Substitutions in a minibinder against a Rhizopus cyclin-domain protein

The target was a cyclin N-terminal domain-containing protein from Rhizopus, possibly a single domain of it. The binder was a helical miniprotein of 93 residues.

Target sequence: MPLISWSKDTLHSHQMSLLIQRSVKMIESLWLPYTTTTKIISTSSYIHELLKRSKTTCSVFQLALYYLFHNRKRIQQAVKTTMNPYIKCGRRMFLASLMIASKYLNDKTFKNKVWAEITLLKVQEINQIETCFLKLINYDIYVNPIIFEKWSQLLCGQPTVHCFPIIGIKRSSVQEHHPTKKLRPVQLNP

Starting binder: NEEEIEDIADGIFEFMDQGQMPSLKQMKDMVEIEFGPEITEKEIVRYLIRALKLLIKKLKKLIKKTKNPKKRKKYIRMLKHAKKMLKKAKKEA

This is the structural model for those sequences.
Amino acid sequence: MPLISWSKDTLHSHQMSLLIQRSVKMIESLWLPYTTTTKIISTSSYIHELLKRSKTTCSVFQLALYYLFHNRKRIQQAVKTTMNPYIKCGRRMFLASLMIASKYLNDKTFKNKVWAEITLLKVQEINQIETCFLKLINYDIYVNPIIFEKWSQLLCGQPTVHCFPIIGIKRSSVQEHHPTKKLRPVQLNP
Amino acid sequence: NEEEIEDIADGIFEFMDQGQMPSLKQMKDMVEIEFGPEITEKEIVRYLIRALKLLIKKLKKLIKKTKNPKKRKKYIRMLKHAKKMLKKAKKEA
Repeated sequence: MPLISWSKDTLHSHQMSLLIQRSVKMIESLWLPYTTTTKIISTSSYIHELLKRSKTTCSVFQLALYYLFHNRKRIQQAVKTTMNPYIKCGRRMFLASLMIASKYLNDKTFKNKVWAEITLLKVQEINQIETCFLKLINYDIYVNPIIFEKWSQLLCGQPTVHCFPIIGIKRSSVQEHHPTKKLRPVQLNP
Repeated sequence: NEEEIEDIADGIFEFMDQGQMPSLKQMKDMVEIEFGPEITEKEIVRYLIRALKLLIKKLKKLIKKTKNPKKRKKYIRMLKHAKKMLKKAKKEA
């Protein structure tokens, strides 16, 4: 880490690090045990790289985690009983949650082909995991803004000062989120 | 109702297991998140008391079963915090 850039952003950097740490714990807890798949990178590295490539905002990340938390009993039961390999994969289900949260909060969003490019997955697989996760959460994508504010505060451990994402307040988005750079060779293998 | 109370107790447990000791306000927020925004302050306190009693019962059982001294010390700290919060919640009732 460069030494020269962190003094001004220390609080924000701490909040993001805490969110990633909590997301790792949540995903690994809900999807225990991780089975036979070879994991080239850690869950923490996967989440960090995914958030970076998708240019995910703090609000979208927090909502994606809310979908996992709110439906945790359904997810835990489904993971134990399902024959569906997508449901058994926490990385794929987190990706789906992130996609759905992005589409809920943003006026202009990535099409699924763009998500496929970001993740190095086939578009068909992206479509399948999205549908799979929607069914898993019973299509319950709405969250009350008061509840989301309390959720955001719980996740960050701080009352209000640098926690902003308020569900239901749409930012003006005149530009589409479109990856203009060549995809990196590092494979996100969910 | 009983499933939701258990869910709240489990949520508080997981929060503490991750190394955080939630404040009374944070625990009330967890109740409101579980039941939705229409829940009243009186109901929040009542449900939190029930969840904390359940959590304390589960922690006492877990402490008796846990052989690892490090884990047992952790659970004892969690139990002390849950008892403190139960006392505070009862004062608000």

The site was a largely helical surface. In the starting complex, the binder's first helix met target Arg22, Lys25 and Lys73, while its second helix and the following loop met target Phe69, Arg72 and the stretch from Asn144 to Leu154. All structures and outcomes here were computed, not measured, and remain unverified. Each variant was built on and compared with the best design so far, the incumbent.

1. The predicted affinity of the Q18N variant came out even with that of the starting design, which stayed the incumbent. In helix 1, Gln18 had rested against target Lys25, which the shorter asparagine only grazed. The binder also moved somewhat, bringing its own Lys25 near the similarly charged target Lys150.

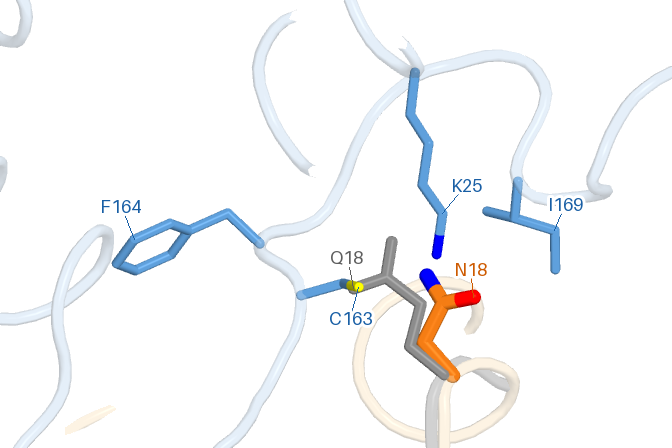
Q18N near target Lys25, with the old binder laid onto the new pose; in close-ups the old side chain is gray, the new one orange and target residues blue. The close-ups each come from a single predicted structure, whose polar contacts are dashed; the text counts only contacts that most of the models share.

2. I33S was flagged as probably far looser than the incumbent. Ile33, in helix 2, had nestled among target Phe69, Ile147, Lys150 and Trp151, and with serine the binder could not be placed reliably. A small polar side chain presumably left this mostly hydrophobic patch uncovered.

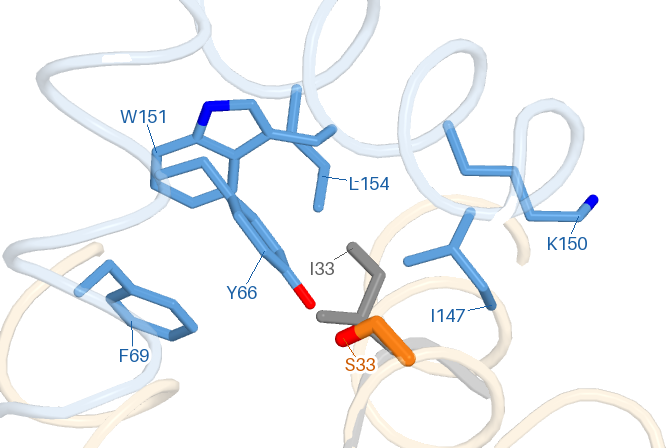
I33S among target Phe69, Ile147, Lys150 and Trp151, with the variant laid onto the earlier pose.

3. Q26E was predicted to be neutral for binding and was not kept. Glutamine and glutamate at this helix 2 position both leaned on target Leu154, so the contact seemed to depend on their shared shape more than on charge.

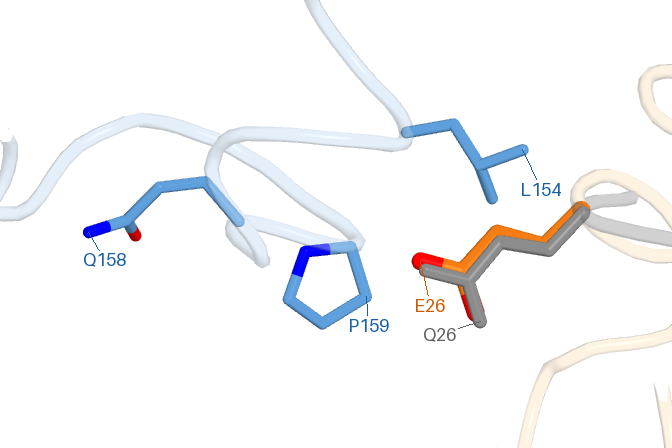
Q26E beside target Leu154, Gln158 and Pro159.

4. With Q20K+E32P+I33M+G36N applied, binding was presumably much reduced. No dependable arrangement emerged. The binder's Gln20 had hydrogen-bonded to target Arg22, Glu32 had formed a salt bridge with target Lys150, and Gly36 had brushed target Ile147. Lysine near arginine, proline within helix 2 and a reshaped side chain at 33 were all plausible but inseparable causes.

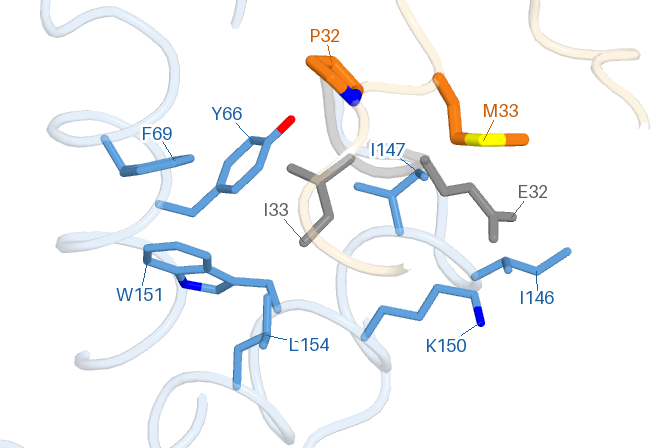
I33M and E32P near target Ile147, Lys150 and Trp151, with the variant laid onto the earlier pose.

5. Where F15R+Q26G+P37T was made, computed affinity fell steeply. The binder docked differently. Its Arg15 reached the backbone of target Gln153 and Leu154 but lay close to target Arg22, formerly a phenylalanine contact, while Gly26 scarcely met target Leu154. Loop residue 37 left target Asn144 and Ile147 and hydrogen-bonded to target Ser29 and Gln76. The new bonds apparently did not make up for the displaced interface.

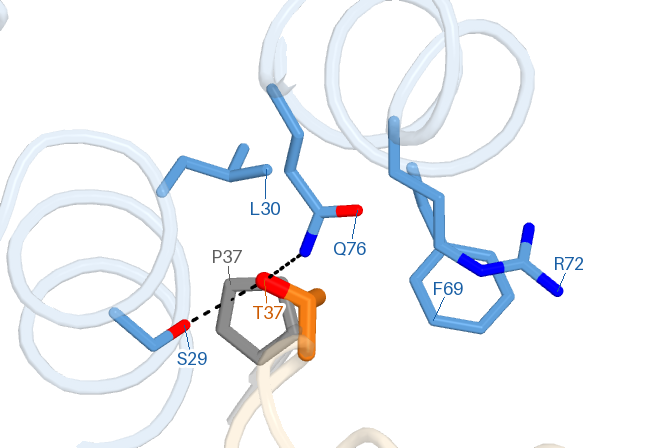
P37T near target Ser29, Arg72 and Gln76, with the old binder laid onto the new pose.

6. When introduced into the binder, F15L+I33E+P37E severely impaired predicted binding. The complex had no trustworthy geometry. Two carboxylates had replaced nonpolar side chains that faced target Ile147, a likely penalty, although the effect of Leu15 could not be separated.

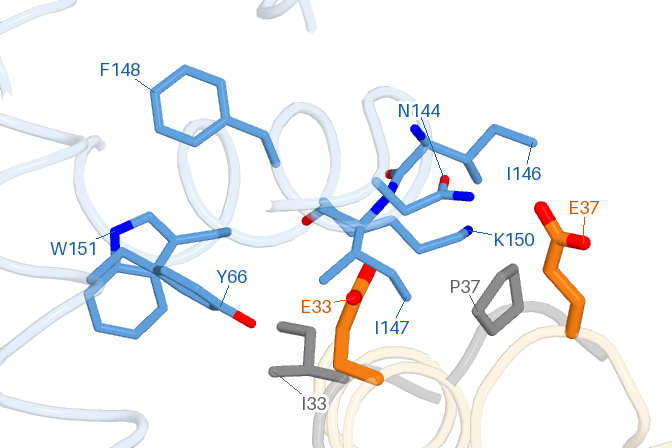
I33E and P37E near target Asn144, Ile147 and Trp151, with the variant laid onto the earlier pose.

7. The modelled affinity of the E32D variant came out behind the incumbent's. Aspartate retained both the packing and the salt bridge with target Lys150, so the contacts did not explain the loss. Its shorter reach or lower helix propensity may have mattered.

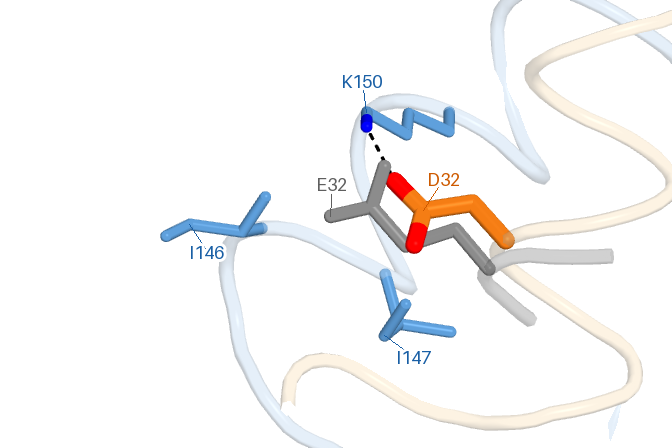
E32D beside target Ile146, Ile147 and Lys150.

8. D10Q+F15I+Q26R+E34D was flagged as probably much looser. Its placement on the target was uncertain. The binder's Asp10 had made no lasting contact, but Phe15 had met target Arg22, Gln26 had met target Leu154, and Glu34 had paired with target Arg72. Shortening that acid and adding positive charge near a basic surface could both have contributed.

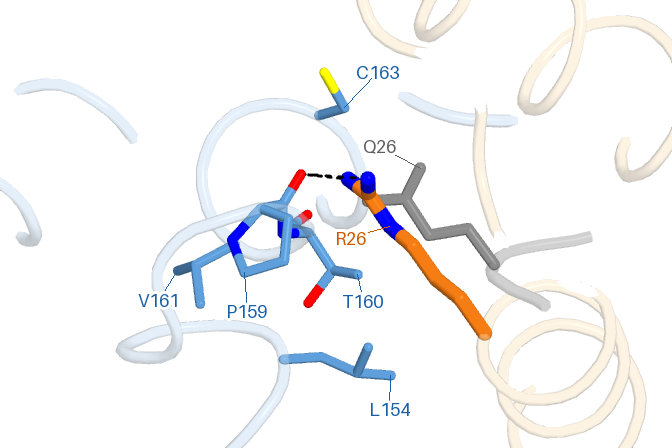
Q26R near target Leu154, Pro159 and Thr160.

9. D7E+Q18E+I33K was predicted to be strongly unfavorable. The binder took up another position, in which residue 7 lost its salt bridge to target Lys73 and residue 18 left target Lys25. Its Lys33 lay against target Thr160, away from the hydrophobic patch, consistent with that patch rejecting a charge, though the substitution was not isolated.

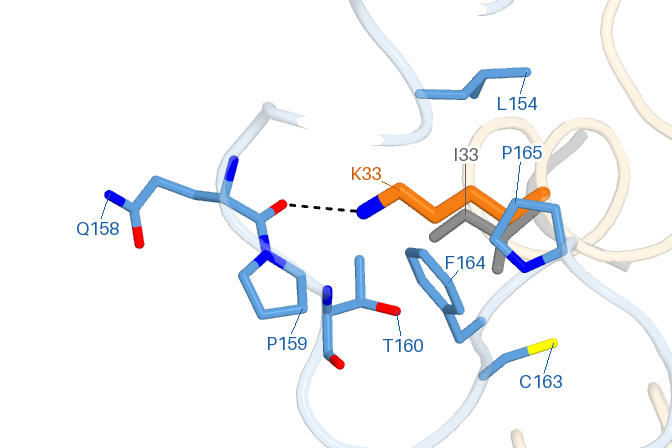
I33K near target Pro159 and Thr160, with the old binder laid onto the new pose.

10. With E4L+E14F+F15L+M30A applied, binding was presumably enhanced, and this variant became the incumbent. In helix 1, Glu14 had made no consistent contact, whereas Phe14 lay against target Met26, Leu30, Phe69 and Arg72. As the binder shifted, residue 15 moved from target Arg22 to target Phe69 and Leu154, and Asp10 gained a salt bridge with target Arg72. Its Ala30 only skimmed target Leu154, which methionine had contacted, and Leu4 stayed off the interface. Broader hydrophobic burial was the likeliest explanation, but no substitution could be credited alone.

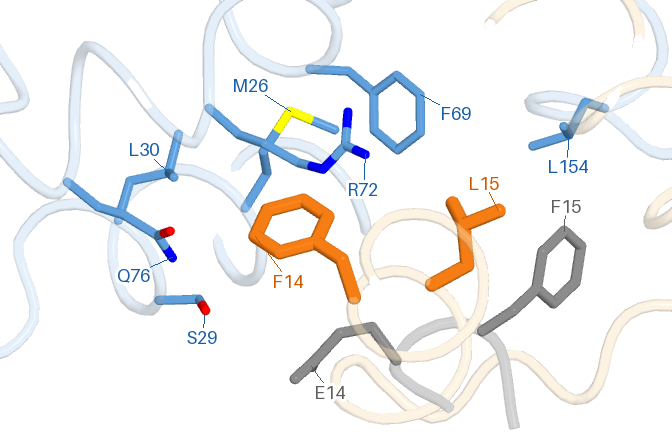
E14F and F15L among target Met26, Leu30, Phe69, Arg72 and Leu154.

11. Where Q20M was made, predicted affinity climbed, giving a new incumbent. This loop position gave up its hydrogen bond to target Arg22 but still lay along that side chain and now also reached target Leu154. Flexible, nonpolar methionine apparently suited these surfaces better than an amide did.

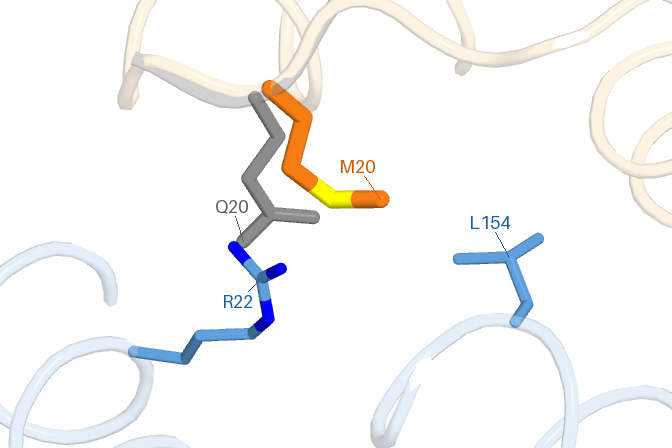
Q20M with target Arg22 and Leu154.

12. When introduced, F14M+L15F+Q18N+A30I had no appreciable effect on computed binding and was not retained. The binder's Met14 kept the hydrophobic partners of Phe14 but lost target Arg72, Phe15 added target Trp151, and Ile30 reached target Leu154. Its Asn18 lost target Met26, and its Met20 slipped off target Arg22. Gains and losses may have cancelled.

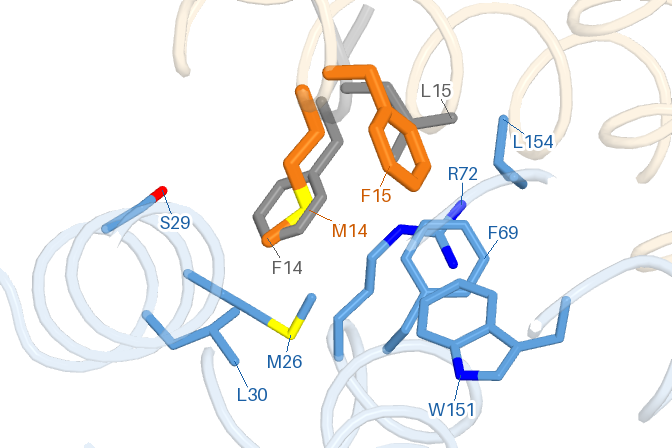
F14M and L15F near target Met26, Leu30, Phe69, Trp151 and Leu154.

13. The expected affinity of the Q18N variant, now made on the Met20 incumbent, again came out even, and glutamine stayed. Asparagine touched target Lys25 but no longer target Met26, suggesting that the extra reach counted for little.

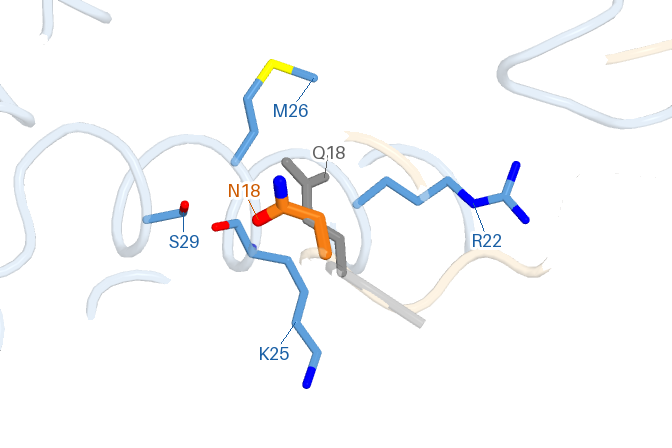
Q18N beside target Lys25 and Met26.

14. D10E was flagged as probably indistinguishable from the incumbent and was set aside. The longer acid kept the salt bridge to target Arg72 and lay against that residue instead of target Lys73. Either length evidently supplied the charge pairing.

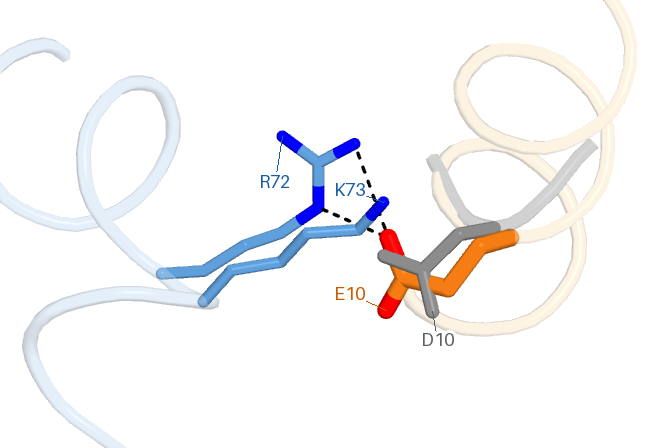
D10E beside target Arg72 and Lys73.

15. D7N+G11S+E34R was predicted to be highly unfavorable. The binder's Asn7 hydrogen-bonded to target Arg72 but lost the salt bridge to target Lys73. Its Arg34 bonded to the backbone of target His70, forfeiting the salt bridge to target Arg72. Its Ser11 pressed on target Phe69, which glycine had only brushed, and Phe14 lost target Leu30 and Arg72. Poorer charge matching, crowding, or both could have been responsible.

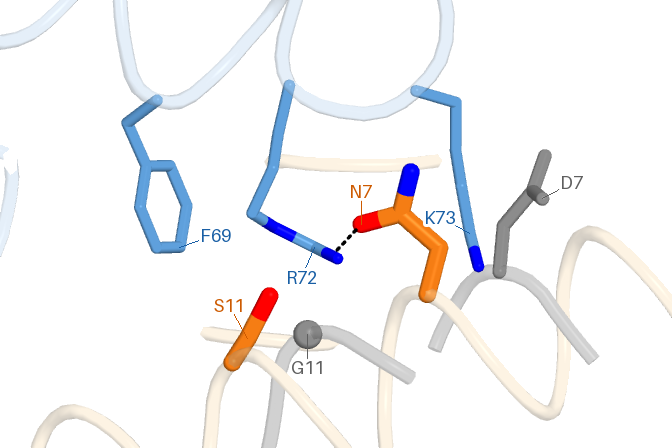
D7N and G11S near target Phe69, Arg72 and Lys73.

16. With P22L+D29L+E41P applied, binding was presumably enhanced, and the variant replaced the incumbent. In helix 2, Leu29 traded the salt bridge of Asp29 with target Lys150 for packing against target Lys150, Gln153 and Leu154. The binder's Gln26 gained a hydrogen bond to the backbone of target Leu154, while its Met20 left that residue and its Lys25 lost a bond to target Gln153. Leucine's wider coverage was a plausible cause, although binder positions 22 and 41, both off the interface, might have acted through the fold.

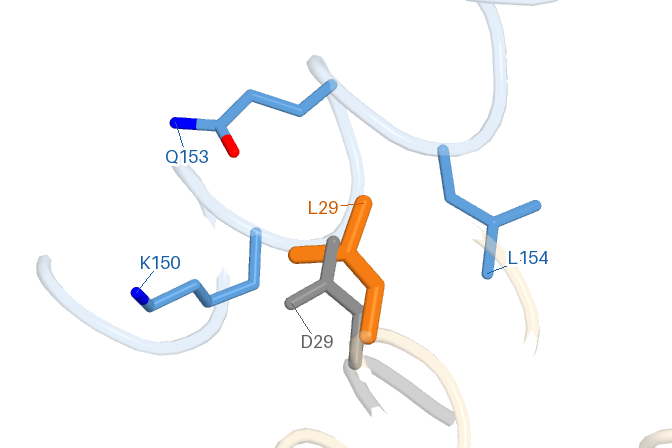
D29L against target Lys150, Gln153 and Leu154.

The best design overall was variant 16, which carried E4L+E14F+F15L+Q20M+P22L+D29L+M30A+E41P. It had a confidently modelled interface and was predicted to bind far better than the starting design.

Final binder: NEELIEDIADGIFFLMDQGMMLSLKQMKLAVEIEFGPEITPKEIVRYLIRALKLLIKKLKKLIKKTKNPKKRKKYIRMLKHAKKMLKKAKKEA

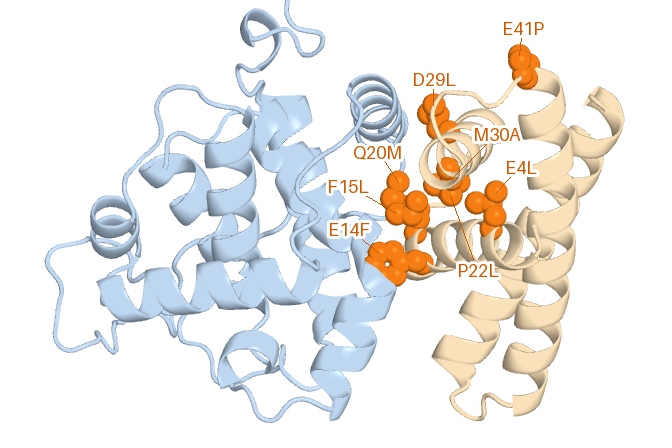
The whole final complex, with the target pale blue, the binder pale orange and side chains that differ from the start as orange spheres.

The predictions favored a broad hydrophobic center edged by acids. Binder positions 14 and 15 suited large nonpolar side chains covering target Met26, Leu30, Phe69 and Leu154. The binder's Ile33 covered target Ile147, Lys150 and Trp151, with Pro37 alongside. Methionine at binder position 20 and, less certainly, leucine at 29 were preferred to the original polar residues, even at the cost of a hydrogen bond or salt bridge.

At the edge, the favored designs paired binder Asp7 with target Lys73, an acid at 10 and Glu34 with target Arg72, and Glu32 with target Lys150. Binder positions 18 and 26 tolerated conservative changes. The predictions argued against serine at binder position 33 and aspartate at 32. On evidence from combined substitutions only, they also disfavored charge at 33, proline at 32, replacing Pro37, and removing or reversing the negative charges facing target Arg72 and Lys73.